Changes to an antibody Fv against a DUF427 protein

The target was a DUF427 domain-containing protein from Actinomycetes, possibly a single domain of a longer chain. The site on it consisted mostly of strands and loops, with hydrophobic side chains lying among charged ones.

Target sequence: MPKAVWNDVVVAESDDIVVLEGNKYFPRASVREDVLRPSEKHTVCLWKGRASYYSLELDGERAENAVVYYPEPKPDARTIADRVYFTRDIKILD

Starting Fv: VH: QVQLVQSGAEVKKPGASVKVSCKASGYTFTDYLMHWVRQAPGQGLEWMGYINPDNGKAKYNEKFKGKATMTSDTSASTAYMELSSLRSDDTAVYYCARASDEGGFFAYWGQGTTVTVSS VL: DIVMTQSPSTLSASVGDRVTITCKASQSIRSYLAWYQQKPGKAPKLLISDASTLQSGVPSRFSGSGSGTEFTLTISSLQPDDFATYFCQQAFSQSRTFGQGTKLEIK

Computed backbone of the complex, before any changes:
């Protein structure tokens, strides 16, 4: 089962993964809610839409903007709706 | 094969310091955290913290902040843990440990380094 | 910190016995729990990860169960090689904590 691991702590785990442009998208519901922190960061992809972010925080450690999602994906990216992927030092293990 | 080989036993007087080494082989050293775990005589295991060899940043158990300093030398594939201002209750076996490829549980352990602090 | 409490602290048993060791977490750790075996003078050995996943090379008489706050390690038929100290450990937080240990002794 694929896992997203942050500093040897599992923060998401699911068999239901969508791969788009080499990024592994986990269901949003599979992410530990207690580690998520809101972010004001947004970026724009012409064909996927506007990306939004979460930061991760646990035990005094923080990974800024380490979680990426598309709240309103454009039609060609509808498979990543209600999903997130992880950036930076977040390992994806199988 | 992943292997963690620690430096040898140390006998120290109170107030001294000690630096324990953990040489890693069989994997890419900078890809994994190196954890340190202590075990006082006849006691259980106690997580002390880790060093991230990729960026040089450490995280400490609050109990060991100011006591332990964790570093690494990436060119030597070696992690270090230094204990300062030693007291008799710092007498313990100190282990380095690495997480498994499948998650955050310690699959690989050094053989342990006994540090004895006596007057 | 998440406190891990093992029971019993010492367990006396005979070869062939079925033994059970329990571990209780002070808060839910879901299934992020490991069991280790340690013999005198040796480093701990990982037996079970993720509460119930048996590690490669570990005999099938070992099993783990539980989720949330209560977990068990079971040895279905005790062998001479199994006399050791057993520790549980959570990896739900980055600040790892271990149970205080259970010493399994020959009766």
């Amino acid at each position: 089962m694929p896992k997203a691991v942050w500093n040897d702590v599992v923060v998401a785990e699911s068999d239901d993964i969508v791969v788009l442009e080499g990024n592994k998208y986990f269901p949003r519901a599979s992410v530990r809610e207690d580690v998520l922190r809101p972010s004001e960061k947004h970026t724009v992809c012409l064909w996927k839409g506007r990306a939004s972010y979460y930061s991760l925080e646990l035990d005094g450690e923080r990974a800024e903007n380490a979680v990426v999602y598309y709240p309103e994906p454009k039609p060609d990216a509808r498979t990543i709706a209600d999903r997130v992927y992880f950036t930076r030092d977040i390992k994806i293990l199988d | 094969q992943v292997q963690l080989v620690q430096s040898g036993a140390e006998v120290k007087k109170p107030g001294a310091s000690v630096k324990v080494s953990c040489k890693a082989s069989g994997y890419t050293f900078t890809d994994y955290l190196m954890h340190w775990v202590r075990q006082a005589p006849g006691q259980g295991l106690e997580w002390m913290g880790y060093i991230n060899p990729d960026n040089g940043k450490a995280k400490y158990n609050e109990k060991f902040k100011g006591k332990a300093t964790m570093t690494s030398d990436t060119s030597a594939s070696t992690a270090y843990m230094e204990l300062s201002s030693l007291r008799s209750d710092d007498t313990a076996v100190y282990y380095c440990a690495r997480a498994s490829d499948e998650g955050g549980f310690f699959a690989y352990w050094g053989q342990g380094t006994t540090v004895t602090v006596s007057s | 910190d998440i406190v891990m409490t093992q029971s019993p602290s010492t367990l006396s048993a005979s070869v062939g016995d079925r033994v059970t060791i329990t571990c209780k977490a002070s808060q839910s750790i879901r299934s992020y729990l490991a069991w280790y075996q340690q013999k005198p003078g040796k480093a701990p050995k990982l037996l079970i990860s993720d509460a119930s996943t048996l590690q490669s090379g570990v005999p099938s008489r070992f099993s783990g169960s539980g989720s949330g706050t209560e977990f068990t390690l079971t040895i279905s038929s005790l062998q001479p090689d199994d006399f050791a100290t057993y520790f549980c450990q959570q990896a739900f937080s980055q600040s790892r904590t271990f149970g205080q240990g259970t010493k399994l002794e020959i009766k």

Residues are numbered sequentially along each chain, not by an antibody scheme. Antibody residues carry VH or VL, and all others belong to the target. Every structure and binding outcome described here came from computation, and none was measured.

In the starting model, the target's N7–D8 loop sat among VH L33, VH H35, VH Y50, VH A99, VL Q94 and VL R96. Around it, VL reached V9, V10, E13 and R32, and both chains met K3, D59 and E61. Each step was made on the best design so far and compared with it.

The first step, VL R96→N in CDR-L3, gave a large predicted loss. The arginine had lain against D8 and hydrogen-bonded to its backbone. Asparagine was probably too short to do the same, although the variant could not be placed reliably on the target.

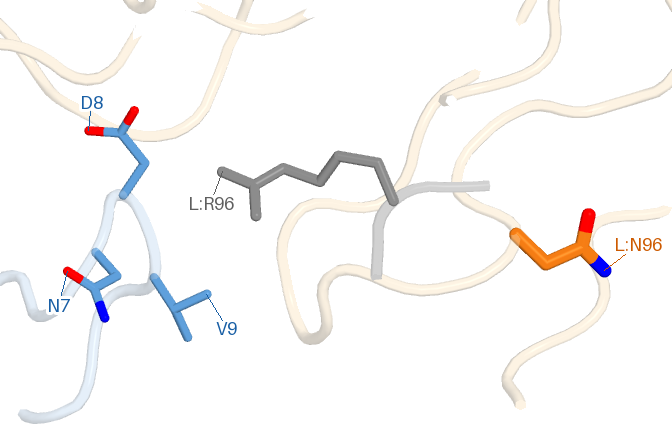
VL R96→N overlaid on the earlier design's pose near target N7, D8 and V9, with the old side chain gray, the new one orange and target residues blue. The close-ups each come from a single predicted structure, whose polar contacts are dashed; a bond that most other predictions lack is treated as absent in the text.

VH Y50→L in CDR-H2 ranked far lower. The tyrosine had both packed against N7 and hydrogen-bonded to it, and leucine offered neither a flat ring nor a polar group for that amide. No trustworthy complex emerged, so this explanation rested on the old contacts.

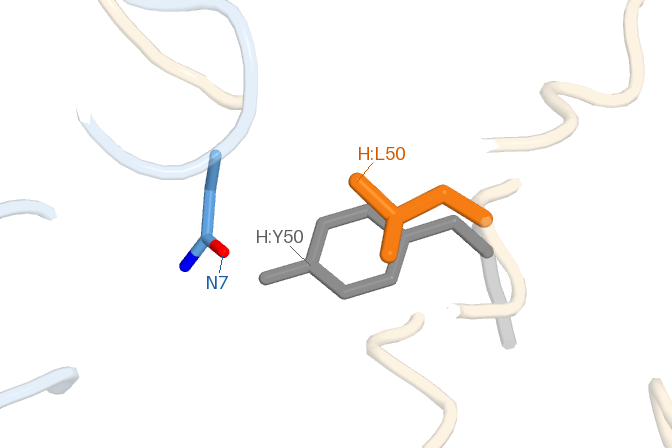
VH Y50→L beside target N7.

VL Y32→L in CDR-L1 was predicted to impair binding severely. Tyrosine had suited a mixed patch, covering hydrophobic V10 while hydrogen-bonding to E13. Leucine could not have supplied the polar half of that arrangement, and the variant's position on the target was uncertain.

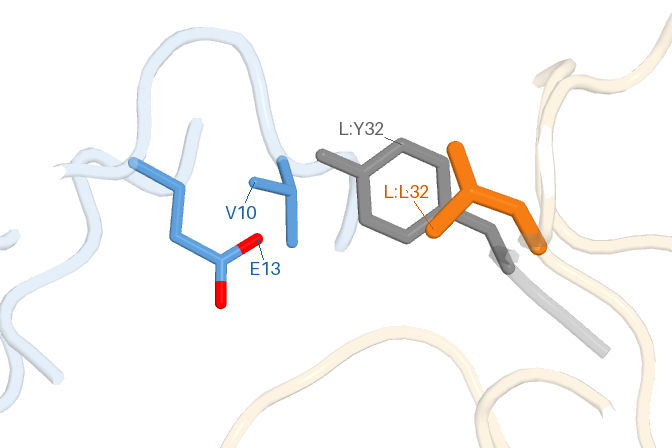
VL Y32→L with target V10 and E13.

VH A99→R in CDR-H3 brought a large predicted gain. Alanine had simply rested against D8, whereas arginine kept that contact, formed a salt bridge with the carboxylate and extended to L93. Charge pairing and longer reach probably both helped, and the change was carried forward.

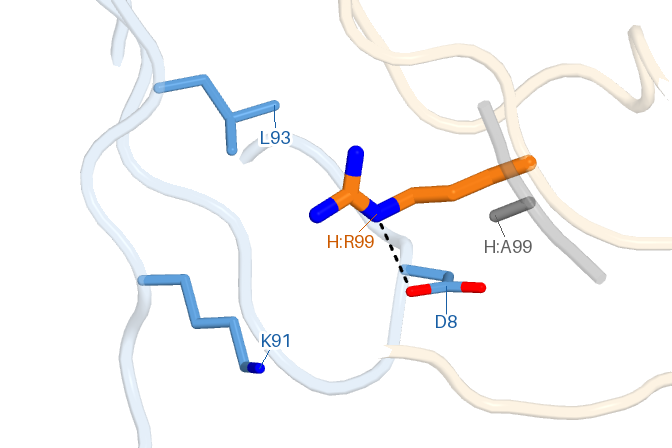
VH A99→R with target D8, K91 and L93.

Together, VH E102→L in CDR-H3 and VL Y32→S in CDR-L1 ranked lower. The hydrogen bond from VH 102 to K3 survived, since it used the antibody's backbone. Serine, however, gave up the tyrosine's contacts with V10 and E13, the Fv shifted, and VL S95 lost its backbone hydrogen bond to D59. The missing tyrosine looked the likelier cause, but the two changes were not separated.

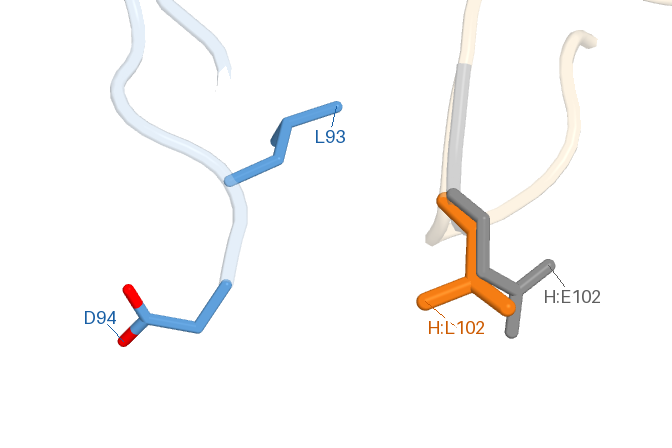
VH E102→L with target L93 and D94.

With VH L33→H in CDR-H1, the design was predicted to bind much worse. Histidine sat against N7 and D8 as leucine had, but VH Y50 no longer packed against N7, while VL Q94 gained a hydrogen bond to the L58 backbone. The rigid, polar ring may have disturbed the fit around N7, though these small differences hardly explained so large a loss.

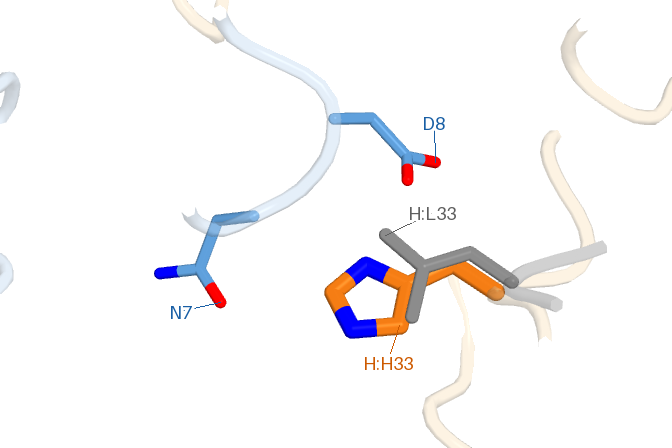
VH L33→H beside target N7 and D8.

VL S31→K in CDR-L1, combined with VL F92→Y in CDR-L3, was predicted to improve binding. Serine had made no consistent contact, and lysine now formed a salt bridge with E13. Tyrosine behaved like the phenylalanine, lying against R32 and hydrogen-bonding to it through its own backbone. The salt bridge was the visible difference, but neither change was tried alone. Both were kept.

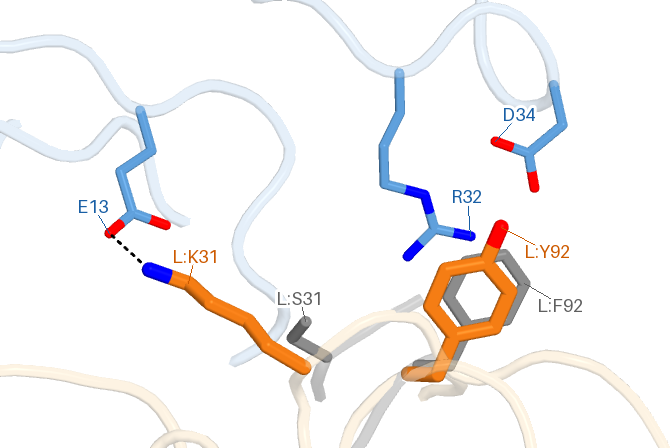
VL S31→K and VL F92→Y with target E13, R32 and D34.

VL Y92→E ranked far lower. Glutamate retained the packing and backbone hydrogen bond with R32 and even added a salt bridge, while VL S95 lost its backbone hydrogen bond to D59. The cost of desolvating a carboxylate, or of bringing it to an already acidic site, may have outweighed the new ion pair.

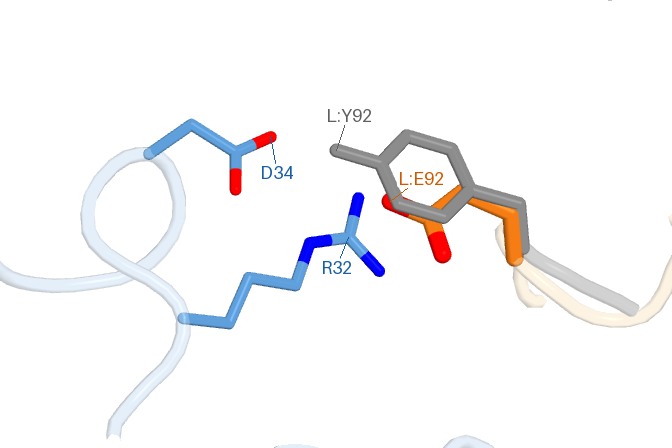
VL Y92→E with target R32 and D34.

VH G104→V in CDR-H3 gave a predicted gain. Glycine had only grazed D8, but valine nestled against V5, D8, V9 and V10, apparently filling space over a largely hydrophobic patch. Elsewhere VL Y92 gained a further hydrogen bond to R32, and VL D50 lost its salt bridge with K3. The valine became part of the best design so far.

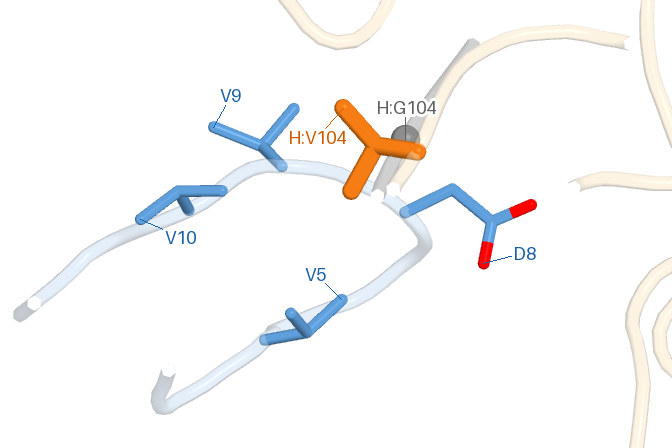
VH G104→V with target V5, D8, V9 and V10.

VL S95→K in CDR-L3 left predicted binding essentially unchanged. Serine by now made only glancing contact with D59, and lysine did no more, forming no salt bridge despite its charge. VL R96 gained packing against D8, while the VH Y50 hydrogen bond to N7 and the VL Q94 contact with E61 disappeared. The serine stayed.

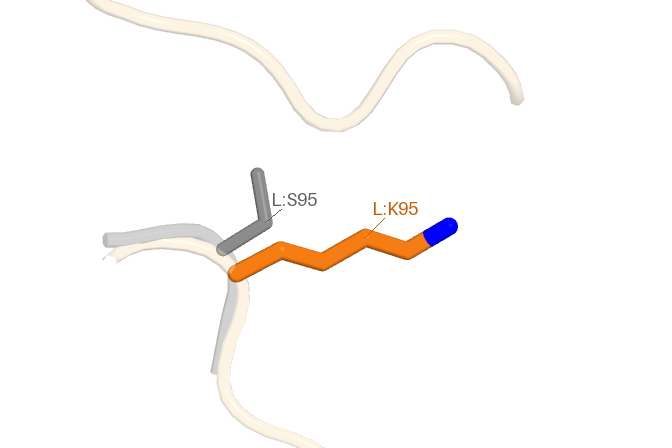
VL S95→K, with no target residue near enough to be drawn.

Pairing VH Y50→N with VL R96→Y produced a large predicted loss. Asparagine made no lasting contact, leaving N7 without the ring that had packed against it. The new VL tyrosine hydrogen-bonded to the backbone of N7 as well as D8. VH H35 and VL S93 gained contacts with D8 and D59 respectively, but VL Y92 lost a hydrogen bond to R32 and VL Q94 came off E61. Either change could have been responsible, as both positions had already been sensitive to replacement.

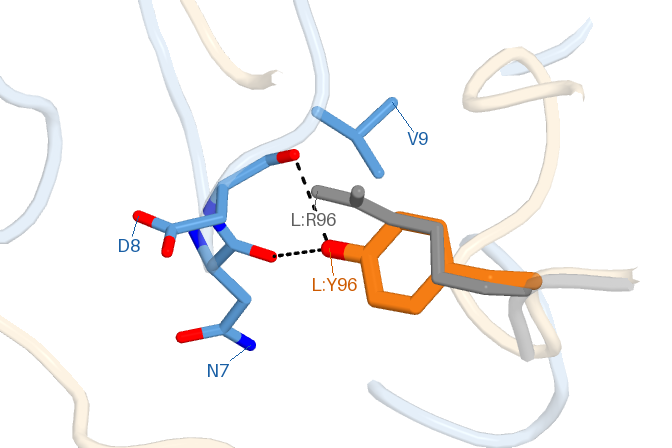
VL R96→Y with target N7, D8 and V9.

VH V104→A was predicted to bind worse. Alanine merely brushed D8 and V10 and no longer reached V5 or V9. Hydrogen bonds from the VH D31 backbone to K91 and from VL Y92 to R32 also went, although VL R96 gained packing against D8. Taken with the glycine result, this suggested that the patch needed more bulk than a methyl group.

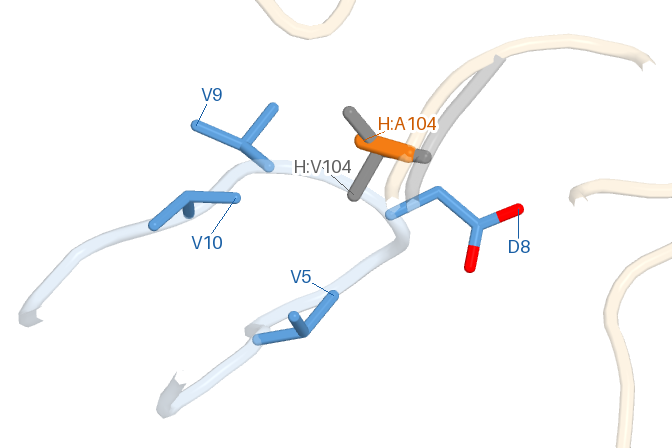
VH V104→A with target V5, D8, V9 and V10.

VL Y92→Q ranked about level with the best design so far. Glutamine kept the packing and backbone hydrogen bond with R32 but lacked tyrosine's additional hydrogen bond. VL R30 may have compensated by bonding to the V10 backbone and lying against R32, albeit with like charges close together. A ring thus seemed dispensable here, but the tyrosine was retained.

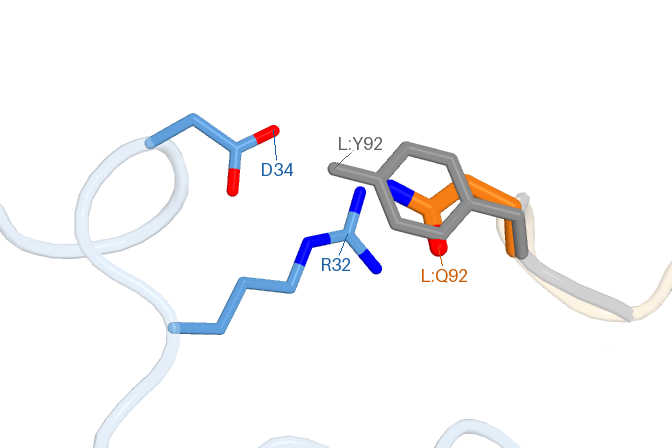
VL Y92→Q with target R32 and D34.

VL S95→I made no appreciable difference to predicted binding. Isoleucine packed against D59, which serine had scarcely reached, and VL S93 gained a hydrogen bond to the same residue. A hydrophobic group against a charged loop residue probably offered little, and the change was not adopted.

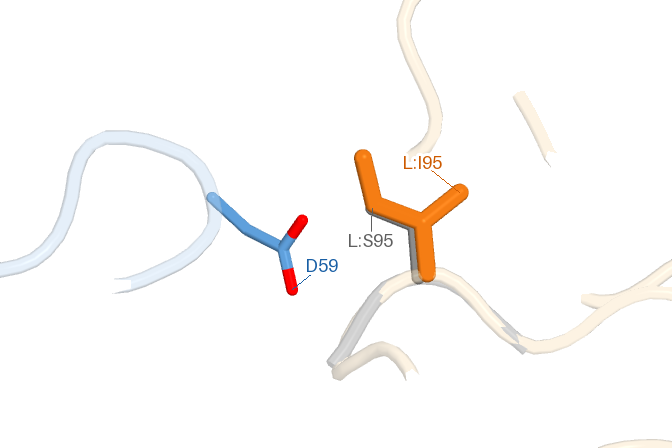
VL S95→I beside target D59.

VH R99→H with VH V104→R, both in CDR-H3, was predicted to impair binding greatly. This removed the arginine that had paired with D8 and put a long, charged side chain where valine had fitted against V5, V9 and V10. Either could plausibly have done harm, but the complex could not be modelled with confidence and their shares remained unknown.

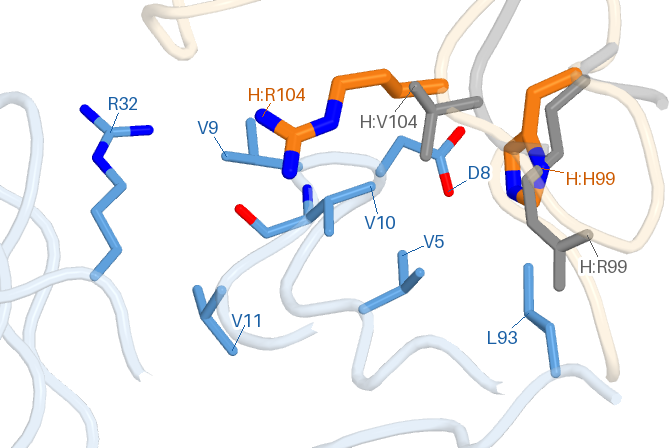
VH R99→H and VH V104→R overlaid on the earlier design's pose, with target residues including V5, D8, V9, V10 and L93.

VH L33→N together with VL Y92→R ranked lower. Asparagine packed against D8 and hydrogen-bonded to it but left N7. VH Y50 also lost its hold on N7, and VH R99 its packing against D8. The new VL arginine kept the packing and backbone hydrogen bond with R32 and formed a salt bridge with D34, at the price of tyrosine's extra hydrogen bond and a positive charge beside R32. Loosening around N7 and charge repulsion were both possible causes.

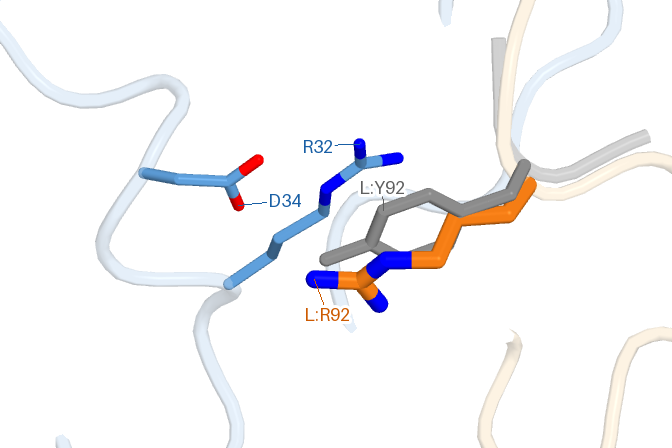
VL Y92→R with target R32 and D34.

The best design overall carried VH A99→R, VH G104→V, VL S31→K and VL F92→Y. It ranked far higher than the start, and its interface was predicted with confidence.

Final Fv: VH: QVQLVQSGAEVKKPGASVKVSCKASGYTFTDYLMHWVRQAPGQGLEWMGYINPDNGKAKYNEKFKGKATMTSDTSASTAYMELSSLRSDDTAVYYCARRSDEGVFFAYWGQGTTVTVSS VL: DIVMTQSPSTLSASVGDRVTITCKASQSIRKYLAWYQQKPGKAPKLLISDASTLQSGVPSRFSGSGSGTEFTLTISSLQPDDFATYFCQQAYSQSRTFGQGTKLEIK

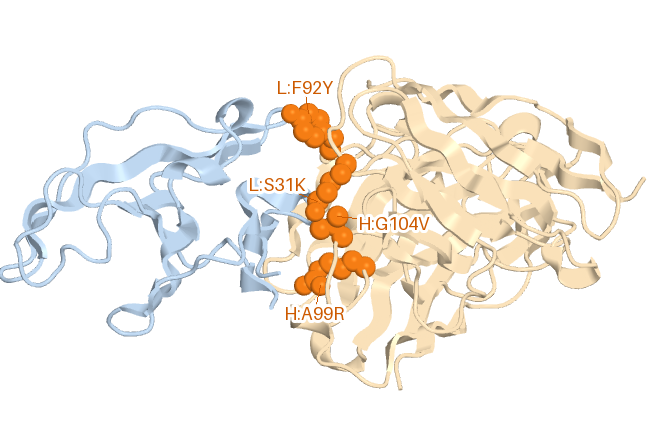
The whole final complex, with the target pale blue, the Fv pale orange and the side chains that differ from the start as orange spheres.

Overall, the predictions favored a binder that enclosed the N7–D8 loop and covered the neighbouring valines. At the loop, that meant arginine at VH 99 to pair with D8, arginine at VL 96 for the D8 backbone, tyrosine at VH 50 against N7, and leucine at VH 33 against both residues. Over V5, V9 and V10 they favored a compact, branched hydrophobic side chain, valine, at VH 104, with tyrosine at VL 32 spanning V10 and E13. Lysine at VL 31 complemented E13, although its predicted benefit was seen only in a paired change. Against R32, neutral tyrosine and glutamine served about equally at VL 92, while VL 95 tolerated serine, lysine or isoleucine.

The predictions disfavored replacing VH Y50 or VL Y32 with smaller side chains, shortening VL R96, shrinking VH V104, and putting histidine at VH 33 or glutamate at VL 92. New salt bridges accompanied predicted gains where they replaced small side chains that had been doing little, and losses where they replaced the tyrosine already lying against R32.